# Substitutions in a minibinder against a lipoyl-binding domain-containing protein

Let us begin with a methionine. It sat on a strand of our target, a lipoyl-binding domain-containing protein, and offered a long, flexible, hydrophobic side chain in a site otherwise rich in charges. Facing it was a helical minibinder of 63 residues.

The target sequence was: MKKQYDFKNDRFYNSNHLWMEKDESGKVTVGMDELGLDSLGELAYLTLPGVGTPVEMGKPMGSMEAAKMTGELCAPVSGIVIEKNDAVLQNPLLVNEEPYDKGWLVKIKPTNWEEESVSMVSGDNLAPWIEAEIERFETKGILD

The starting binder was: QLKFDPSMSDEEQFKLLKEAYRRYKRRMKEAKSKGLSIKEVLEEHFSLIRQFKKSDFYKNLFQ

Predicted complex (target, then binder):
Amino acid sequence: MKKQYDFKNDRFYNSNHLWMEKDESGKVTVGMDELGLDSLGELAYLTLPGVGTPVEMGKPMGSMEAAKMTGELCAPVSGIVIEKNDAVLQNPLLVNEEPYDKGWLVKIKPTNWEEESVSMVSGDNLAPWIEAEIERFETKGILD
Amino acid sequence: QLKFDPSMSDEEQFKLLKEAYRRYKRRMKEAKSKGLSIKEVLEEHFSLIRQFKKSDFYKNLFQ
Repeated sequence: MKKQYDFKNDRFYNSNHLWMEKDESGKVTVGMDELGLDSLGELAYLTLPGVGTPVEMGKPMGSMEAAKMTGELCAPVSGIVIEKNDAVLQNPLLVNEEPYDKGWLVKIKPTNWEEESVSMVSGDNLAPWIEAEIERFETKGILD
Repeated sequence: QLKFDPSMSDEEQFKLLKEAYRRYKRRMKEAKSKGLSIKEVLEEHFSLIRQFKKSDFYKNLFQ
């Protein structure tokens, strides 16, 4: 295992390497973790759903164009978009530079958190999951 | 030189992607070190990257 990535232990992660941070009001902030971003490269273009848009876990809610690849941004949780980050729309590289802070993407009011969070990774499961994900991505040959 | 062909296999697309990214990084470094605009480098690179949108290769890369 040659690469190391910073993962915050105060939030949830999914297999698309989106992080979710749920606040006291139940609002979920969504961003991308460092491993996912290393596999994508530098973001140049990003689209995000507008405020009020319903999203469904696993379905596209936006798009990304990065230096290594393009792809769909799939919702990590079902709910209603209540905020989008205009700063990353104006400067997508901010996602790469500050993925856990200023580089957040959207905030969602979840509609099925209890059921959907079962498939997310957090807490004591995080470290072994990170090791497995690094190996999975290294096997694909997409990490520098 | 770097050209997307829709008949490319997944292996050919992956190789092209790696070559494109190496070229992009080199050209970005050159432009920044010489104080030149990076606009042409970005336009050429992302014009190529957008052609991969048609391919299942990109859909499966994070699976």

Every structure and outcome here came from a structural model, so please take them as plausible predictions that no experiment has checked.

That methionine was the target's M69, just past a short loop formed by A67 and K68. The binder laid I49, Y58 and F62 against M69 and gathered Y21, Y24, H45 and F46 around A67, while its R50 formed a salt bridge with the target's E65. I will compare each mutant with the parent sequence, meaning the best design up to that point.

## Y21T, F46W and F62V

The first mutant changed three aromatic binder residues. Y21 had hydrogen-bonded to the target's E42 and rested against A67 and K68, F46 had covered the target's A44, E65, A66 and A67, and F62 had touched its M69.

Together, the substitutions were predicted to destabilize the complex severely. No reliable binding arrangement emerged, and we could not assign the damage to any one change.

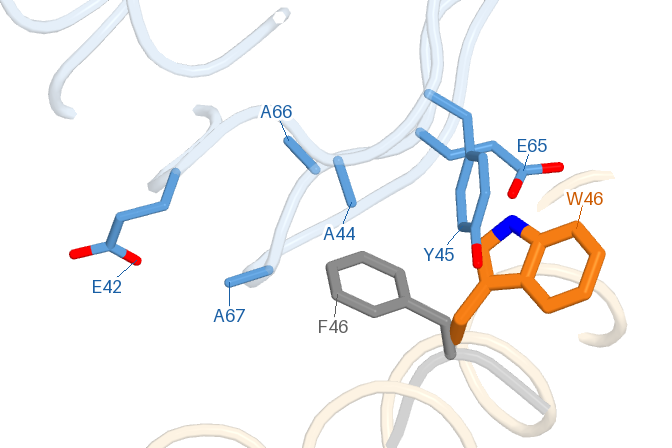
F46W overlaid on the parent's pose, with the old side chain gray, the new one orange, and target residues including A44, E65 and A67 blue. Throughout, dashed lines are the polar contacts of just the one model drawn; the discussion ignores those that don't recur across predictions.

## H45L

Next, leucine replaced H45 on the binder's second helix. The histidine had leaned on the target's A67 and hydrogen-bonded to its backbone.

This mutant scored far below the parent sequence and could not be placed with confidence. Leucine's side chain cannot form hydrogen bonds, so it probably left the target's backbone without a needed partner.

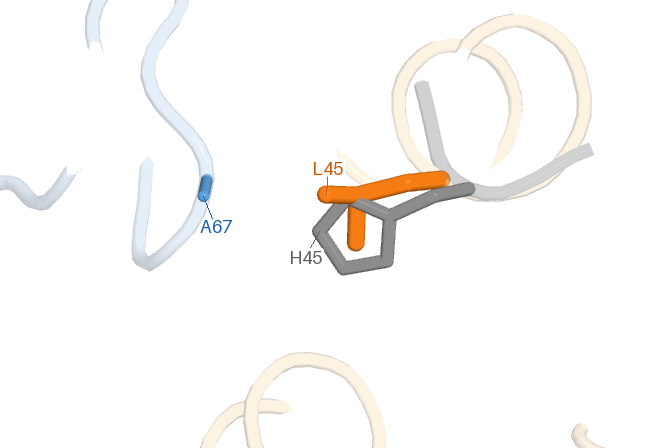
H45L overlaid on the parent's pose, beside the target's A67.

## I49S

One helical turn along, the binder's I49, which had lain against the target's M69, became a small, polar serine.

Predicted affinity was about the same. S49 only grazed the target's A67, which suggested that the isoleucine's contact had contributed little. The parent sequence kept I49.

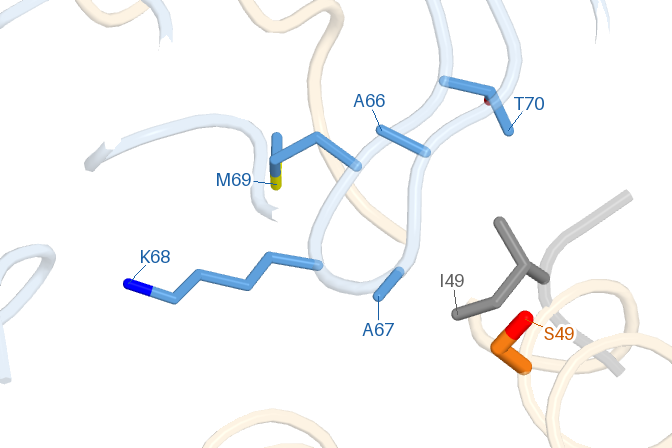
I49S beside the target's A67, M69 and T70.

## F14K

On the binder's first helix, F14 had rested on the target's G141. Here its ring gave way to a positively charged lysine.

The mutant scored level with the parent sequence and was set aside. K14 merely brushed the target's K140 and G141. Elsewhere, the binder's Y21 gained packing against the target's E42, while the binder's Q63 lost a backbone hydrogen bond to K140. The ring at position 14 seemed dispensable.

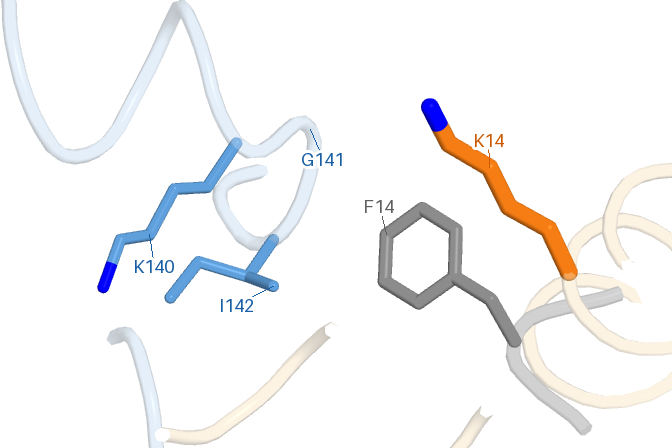
F14K near the target's K140, G141 and I142.

## F62Q

What about F62, the ring on the binder's third helix that met the target's M69? It was replaced by glutamine.

The modelled interface neither improved nor deteriorated appreciably, although Q62 held no lasting contact with the target. Apparently this contact with the methionine could also be spared. The substitution was not kept.

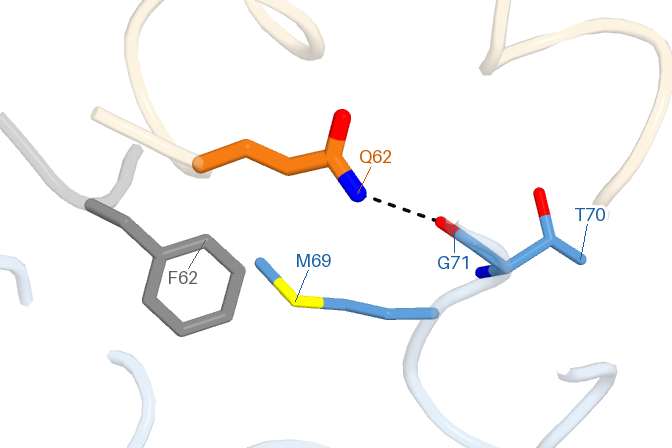
F62Q near the target's M69, T70 and G71, with the old binder overlaid on the new pose.

## Y21F

Now consider a single hydroxyl group. Y21F removed it from the binder tyrosine that had hydrogen-bonded to the target's E42 and packed against A67 and K68.

The mutant was predicted to bind worse, and its position on the target became uncertain. Since the ring remained, the likely cost was the hydroxyl's hydrogen bond.

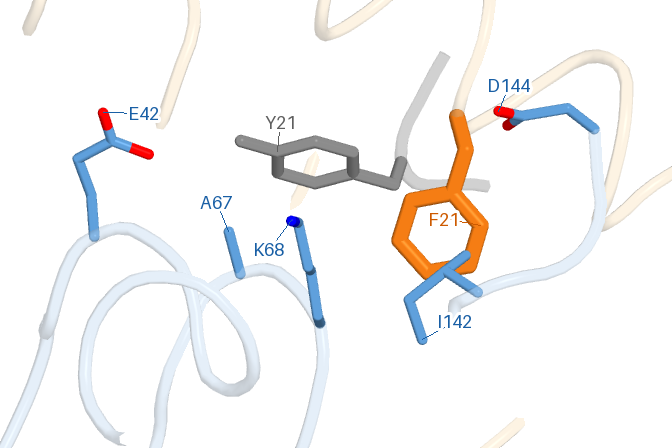
Y21F among the target's E42, A67, K68 and D144.

## Y21R

The same tyrosine, with its bond to the target's E42 and its ring against A67 and K68, then became arginine.

Predicted affinity was lower, and no dependable pose was found. Arginine can pair with a carboxylate, so offering a hydrogen bond was evidently insufficient. The site probably favored a polar tip held on a rigid ring.

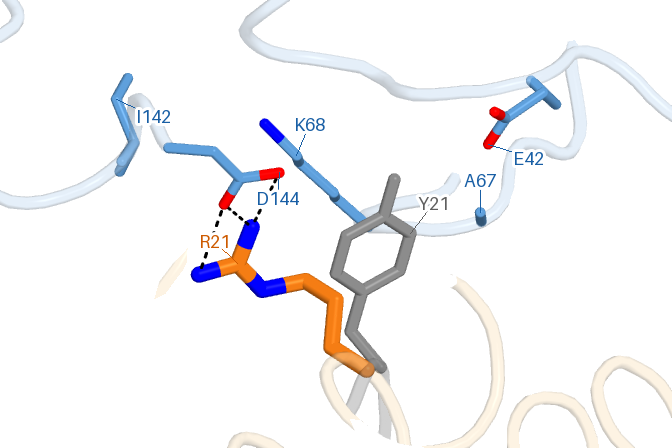
Y21R among the target's E42, A67, K68 and D144.

## K18Y, H45M and F62Y

This mutant altered each binder helix. K18 had only skimmed the target's G141, H45 had bonded to the backbone of its A67, and F62 had contacted its M69.

The modelled interface deteriorated sharply, leaving no trustworthy contacts to inspect. After H45L, losing the histidine was a natural suspect, but this combination could not isolate it.

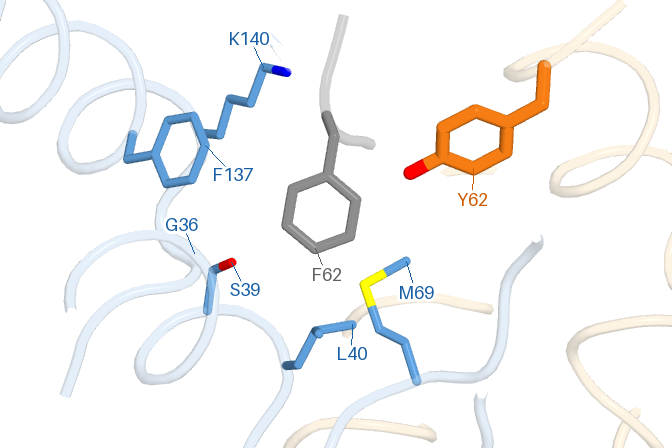
F62Y overlaid on the parent's pose, near the target's S39, M69, F137 and K140.

## Y21E, Y24R and L61M

Here two binder tyrosines became charged residues, and a leucine became methionine. Y21 had engaged the target's E42, A67 and K68, Y24 had touched its A67, and L61 had met its I142.

The combination was predicted to destabilize the complex and gave no clear pose. A glutamate near the target's E42 might have been repelled, though the other changes could also have contributed.

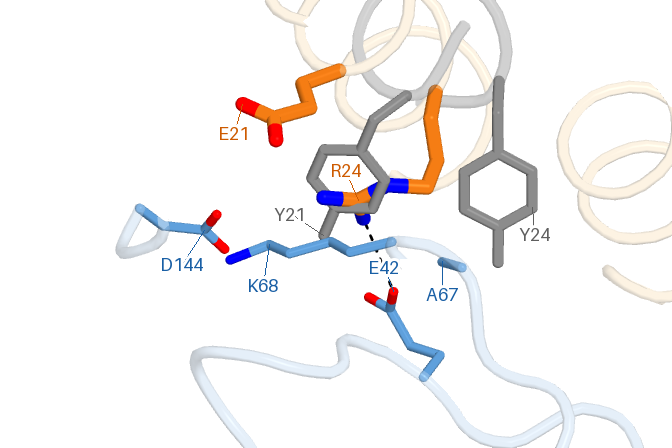
Y21E and Y24R near the target's E42, A67, K68 and D144.

## Y21W, L61V and F62N

A bulkier tryptophan then replaced the binder's Y21, beside the target's E42, A67 and K68. Valine and asparagine replaced the binder's L61 and F62, which had touched the target's I142 and M69, respectively.

This mutant was predicted to bind far worse, with no convincing placement. It may have crowded one part of the interface while thinning another, but those effects were inseparable.

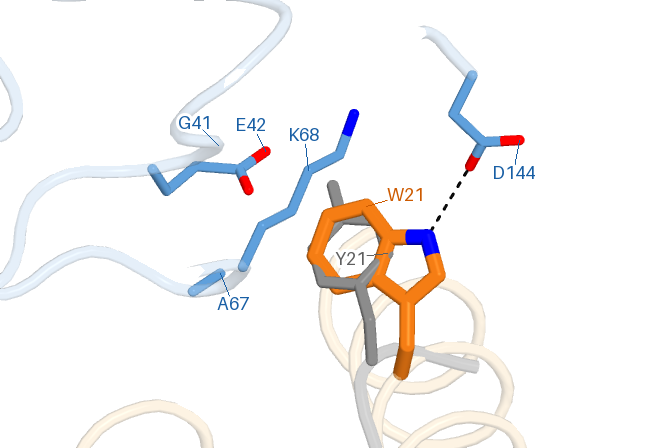
Y21W beside the target's E42, A67, K68 and D144.

## F46Y

Earlier we saw a hydroxyl removed, and here one was added. The binder's F46, nestled against the target's A44, E65, A66 and A67, became tyrosine.

The mutant scored below the parent sequence, and its binding geometry was unresolved. Perhaps this alanine-rich patch offered the hydroxyl too little room, or no suitable partner.

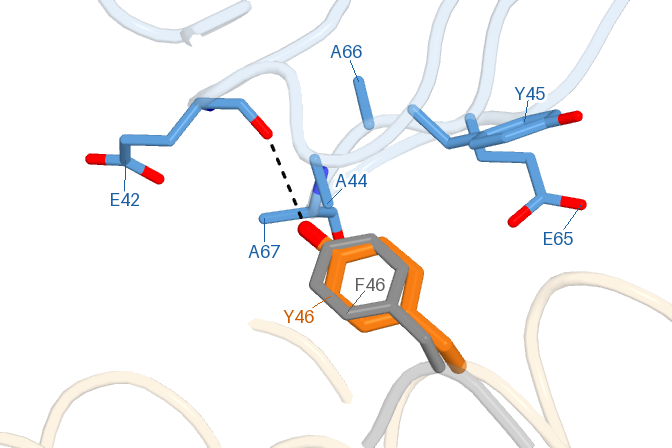
F46Y beside the target's A44, E65, A66 and A67.

## I49L

Back at binder position 49, the isoleucine that touched the target's M69 became leucine, which has the same size but branches farther from the backbone.

The modelled interface improved, and this mutant became the parent sequence. L49 settled against the target's T70. The binder's F46 also reached T70, and its L61 gained contact with the target's K140. Since serine had made little difference here, the benefit probably came from leucine's particular shape, perhaps helped by its preference for helices.

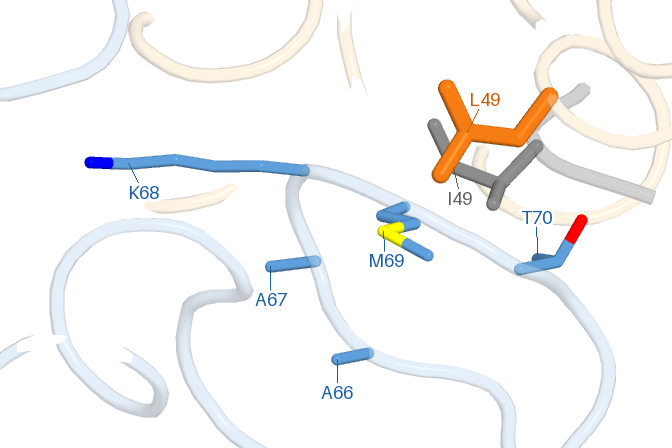
I49L beside the target's A67, M69 and T70.

## H45M

On this new background, methionine alone replaced the binder's H45, which still touched the target's A67 and bonded to its backbone.

Predicted affinity was far lower, and the binder had no well-defined position. A flexible hydrophobic side chain had now fared like the branched leucine, strengthening the inference that the histidine's hydrogen bond mattered.

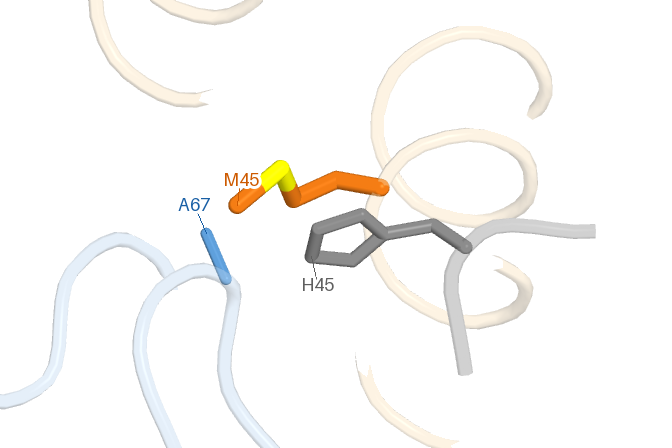
H45M beside the target's A67.

## K53S

Farther along the binder's second helix, K53 had made only glancing contact with the target's T70. It was shortened to serine.

The substitution was predicted to stabilize the complex greatly, and it joined I49L in the parent sequence. S53 itself had no persistent target contact. However, the binder's Y21 switched its hydrogen bond from the target's E42 to D144, and the binder's N60 gained a backbone hydrogen bond to the target's K140. Removing a long, charged side chain may have let the binder settle differently, although the local contacts did not explain so large a gain.

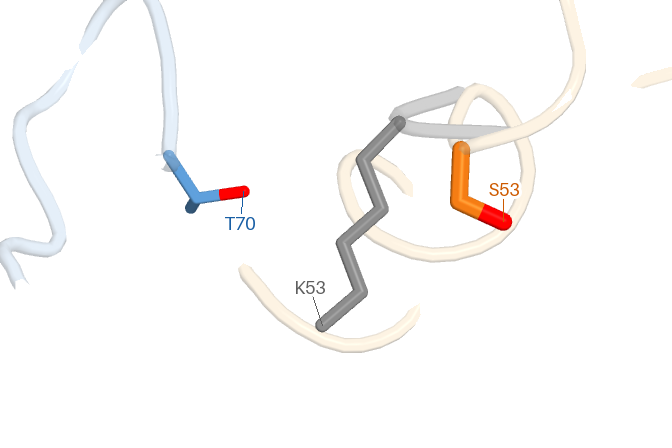
K53S near the target's T70.

## F14L, V41I and N60E

Three binder positions then changed together. F14 had lain on the target's G141, V41 had lacked any regular target contact, and N60 had made the backbone bond to the target's K140.

The mutant scored about even with the parent sequence and was not carried forward. L14 only grazed the target's K140 and G141, while E60 kept the backbone bond. The binder's K18 gained a hydrogen bond to the backbone of G141, and its Y21 gained one to the target's E42. These gains may have offset the lost packing, or all may have mattered little.

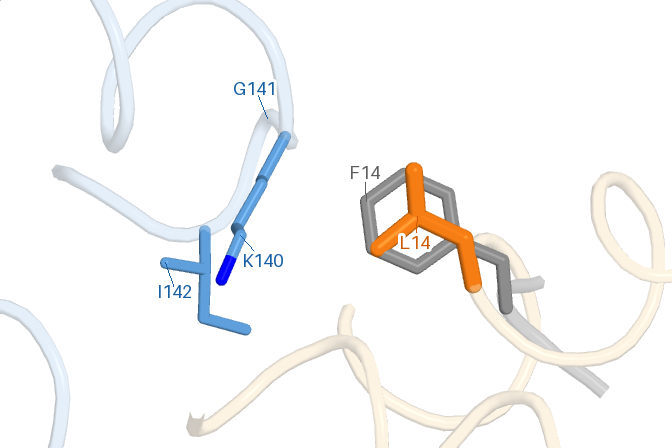
F14L near the target's K140, G141 and I142.

## V41I

Taken alone, V41I added one carbon to a binder side chain that had not steadily engaged the target.

Predicted affinity was essentially unchanged. I41 found no lasting contact either, which probably accounted for the result, and valine stayed.

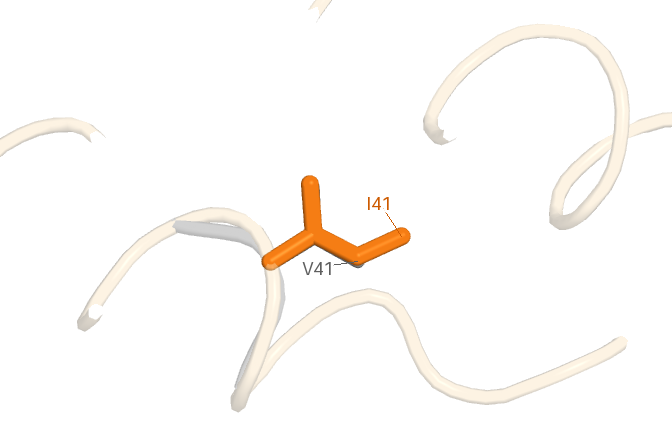
V41I, with no target residue close enough to be drawn.

## N60E

N60E by itself put a negative charge at the binder position whose backbone bonded to the target's K140.

This mutant was predicted to bind about as well as the parent sequence, which kept asparagine. The bond persisted, as one might expect of an interaction made through the main chain.

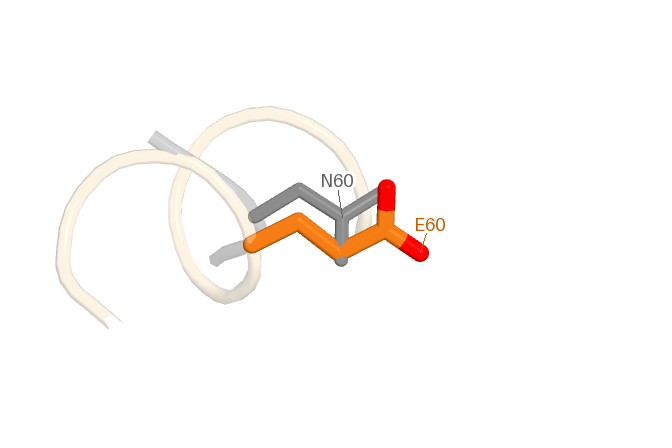
N60E, with no target residue near enough to appear.

## E43K, F52M and N60E

Here N60E came with a charge reversal, E43K, and a ring replacement, F52M, both on the binder's second helix. Neither E43 nor F52 had held a steady target contact, while N60 had its backbone bond to the target's K140.

The mutant scored above the parent sequence, and all three substitutions were kept. K43 and M52 likewise made no sustained contact, E60 retained the bond, and the binder's F46 lost its contact with the target's T70. These contacts did not explain the improvement. Because N60E alone had been neutral, the gain probably required at least one of its companions.

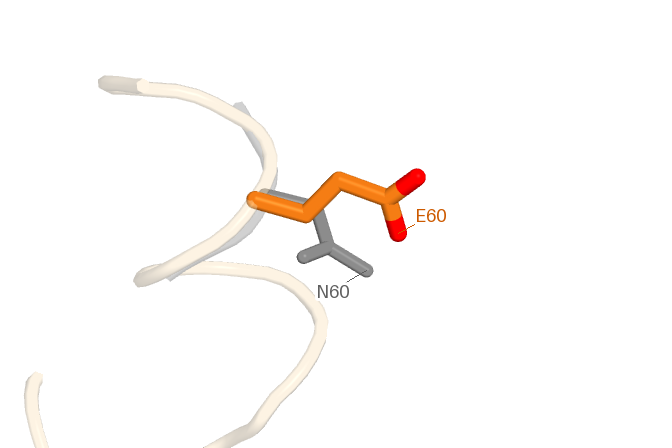
N60E in the triple mutant, with no target residue close enough to be shown.

## What the predictions favored

That last mutant was the best overall. With E43K, I49L, F52M, K53S and N60E, it was predicted to bind far better than the start.

Its sequence was: QLKFDPSMSDEEQFKLLKEAYRRYKRRMKEAKSKGLSIKEVLKEHFSLLRQMSKSDFYKELFQ

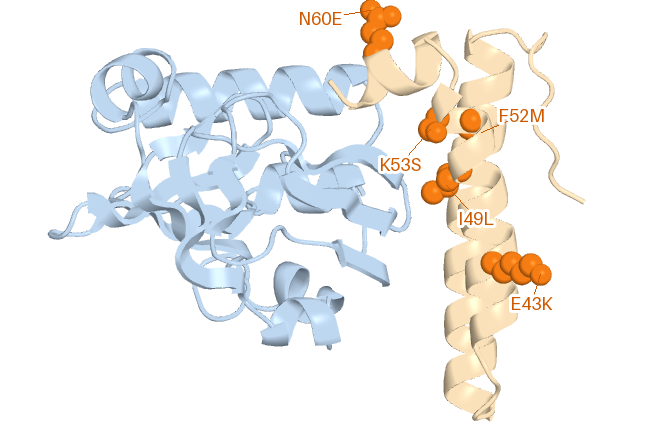
The whole final complex, with the target pale blue, the binder pale orange, and side chains that differ from the start as orange spheres.

So what did this target want? Above all, the predictions favored three binder side chains around the target's A67 loop. Histidine at 45 supplied a hydrogen bond to the loop's backbone. Tyrosine at 21 combined a ring against the target's A67 and K68 with a hydroxyl for an acidic partner, initially E42 and finally D144. Phenylalanine at 46 covered the target's A44, E65 and A66.

The predictions also favored leucine at binder position 49, which ended up against the target's M69, and a small serine over lysine at 53. Around this center, the binder's K25 and R50 formed salt bridges with the target's E42 and E65, respectively, though neither was varied. Binder residues 60, 61 and 63 held the target's K140 through backbone hydrogen bonds. Binder positions 14, 41, 60 and 62 tolerated the single substitutions tried.

What the predictions argued against was replacing the binder's H45 with a hydrophobic residue, taking the hydroxyl or the ring from Y21, or adding a hydroxyl to F46.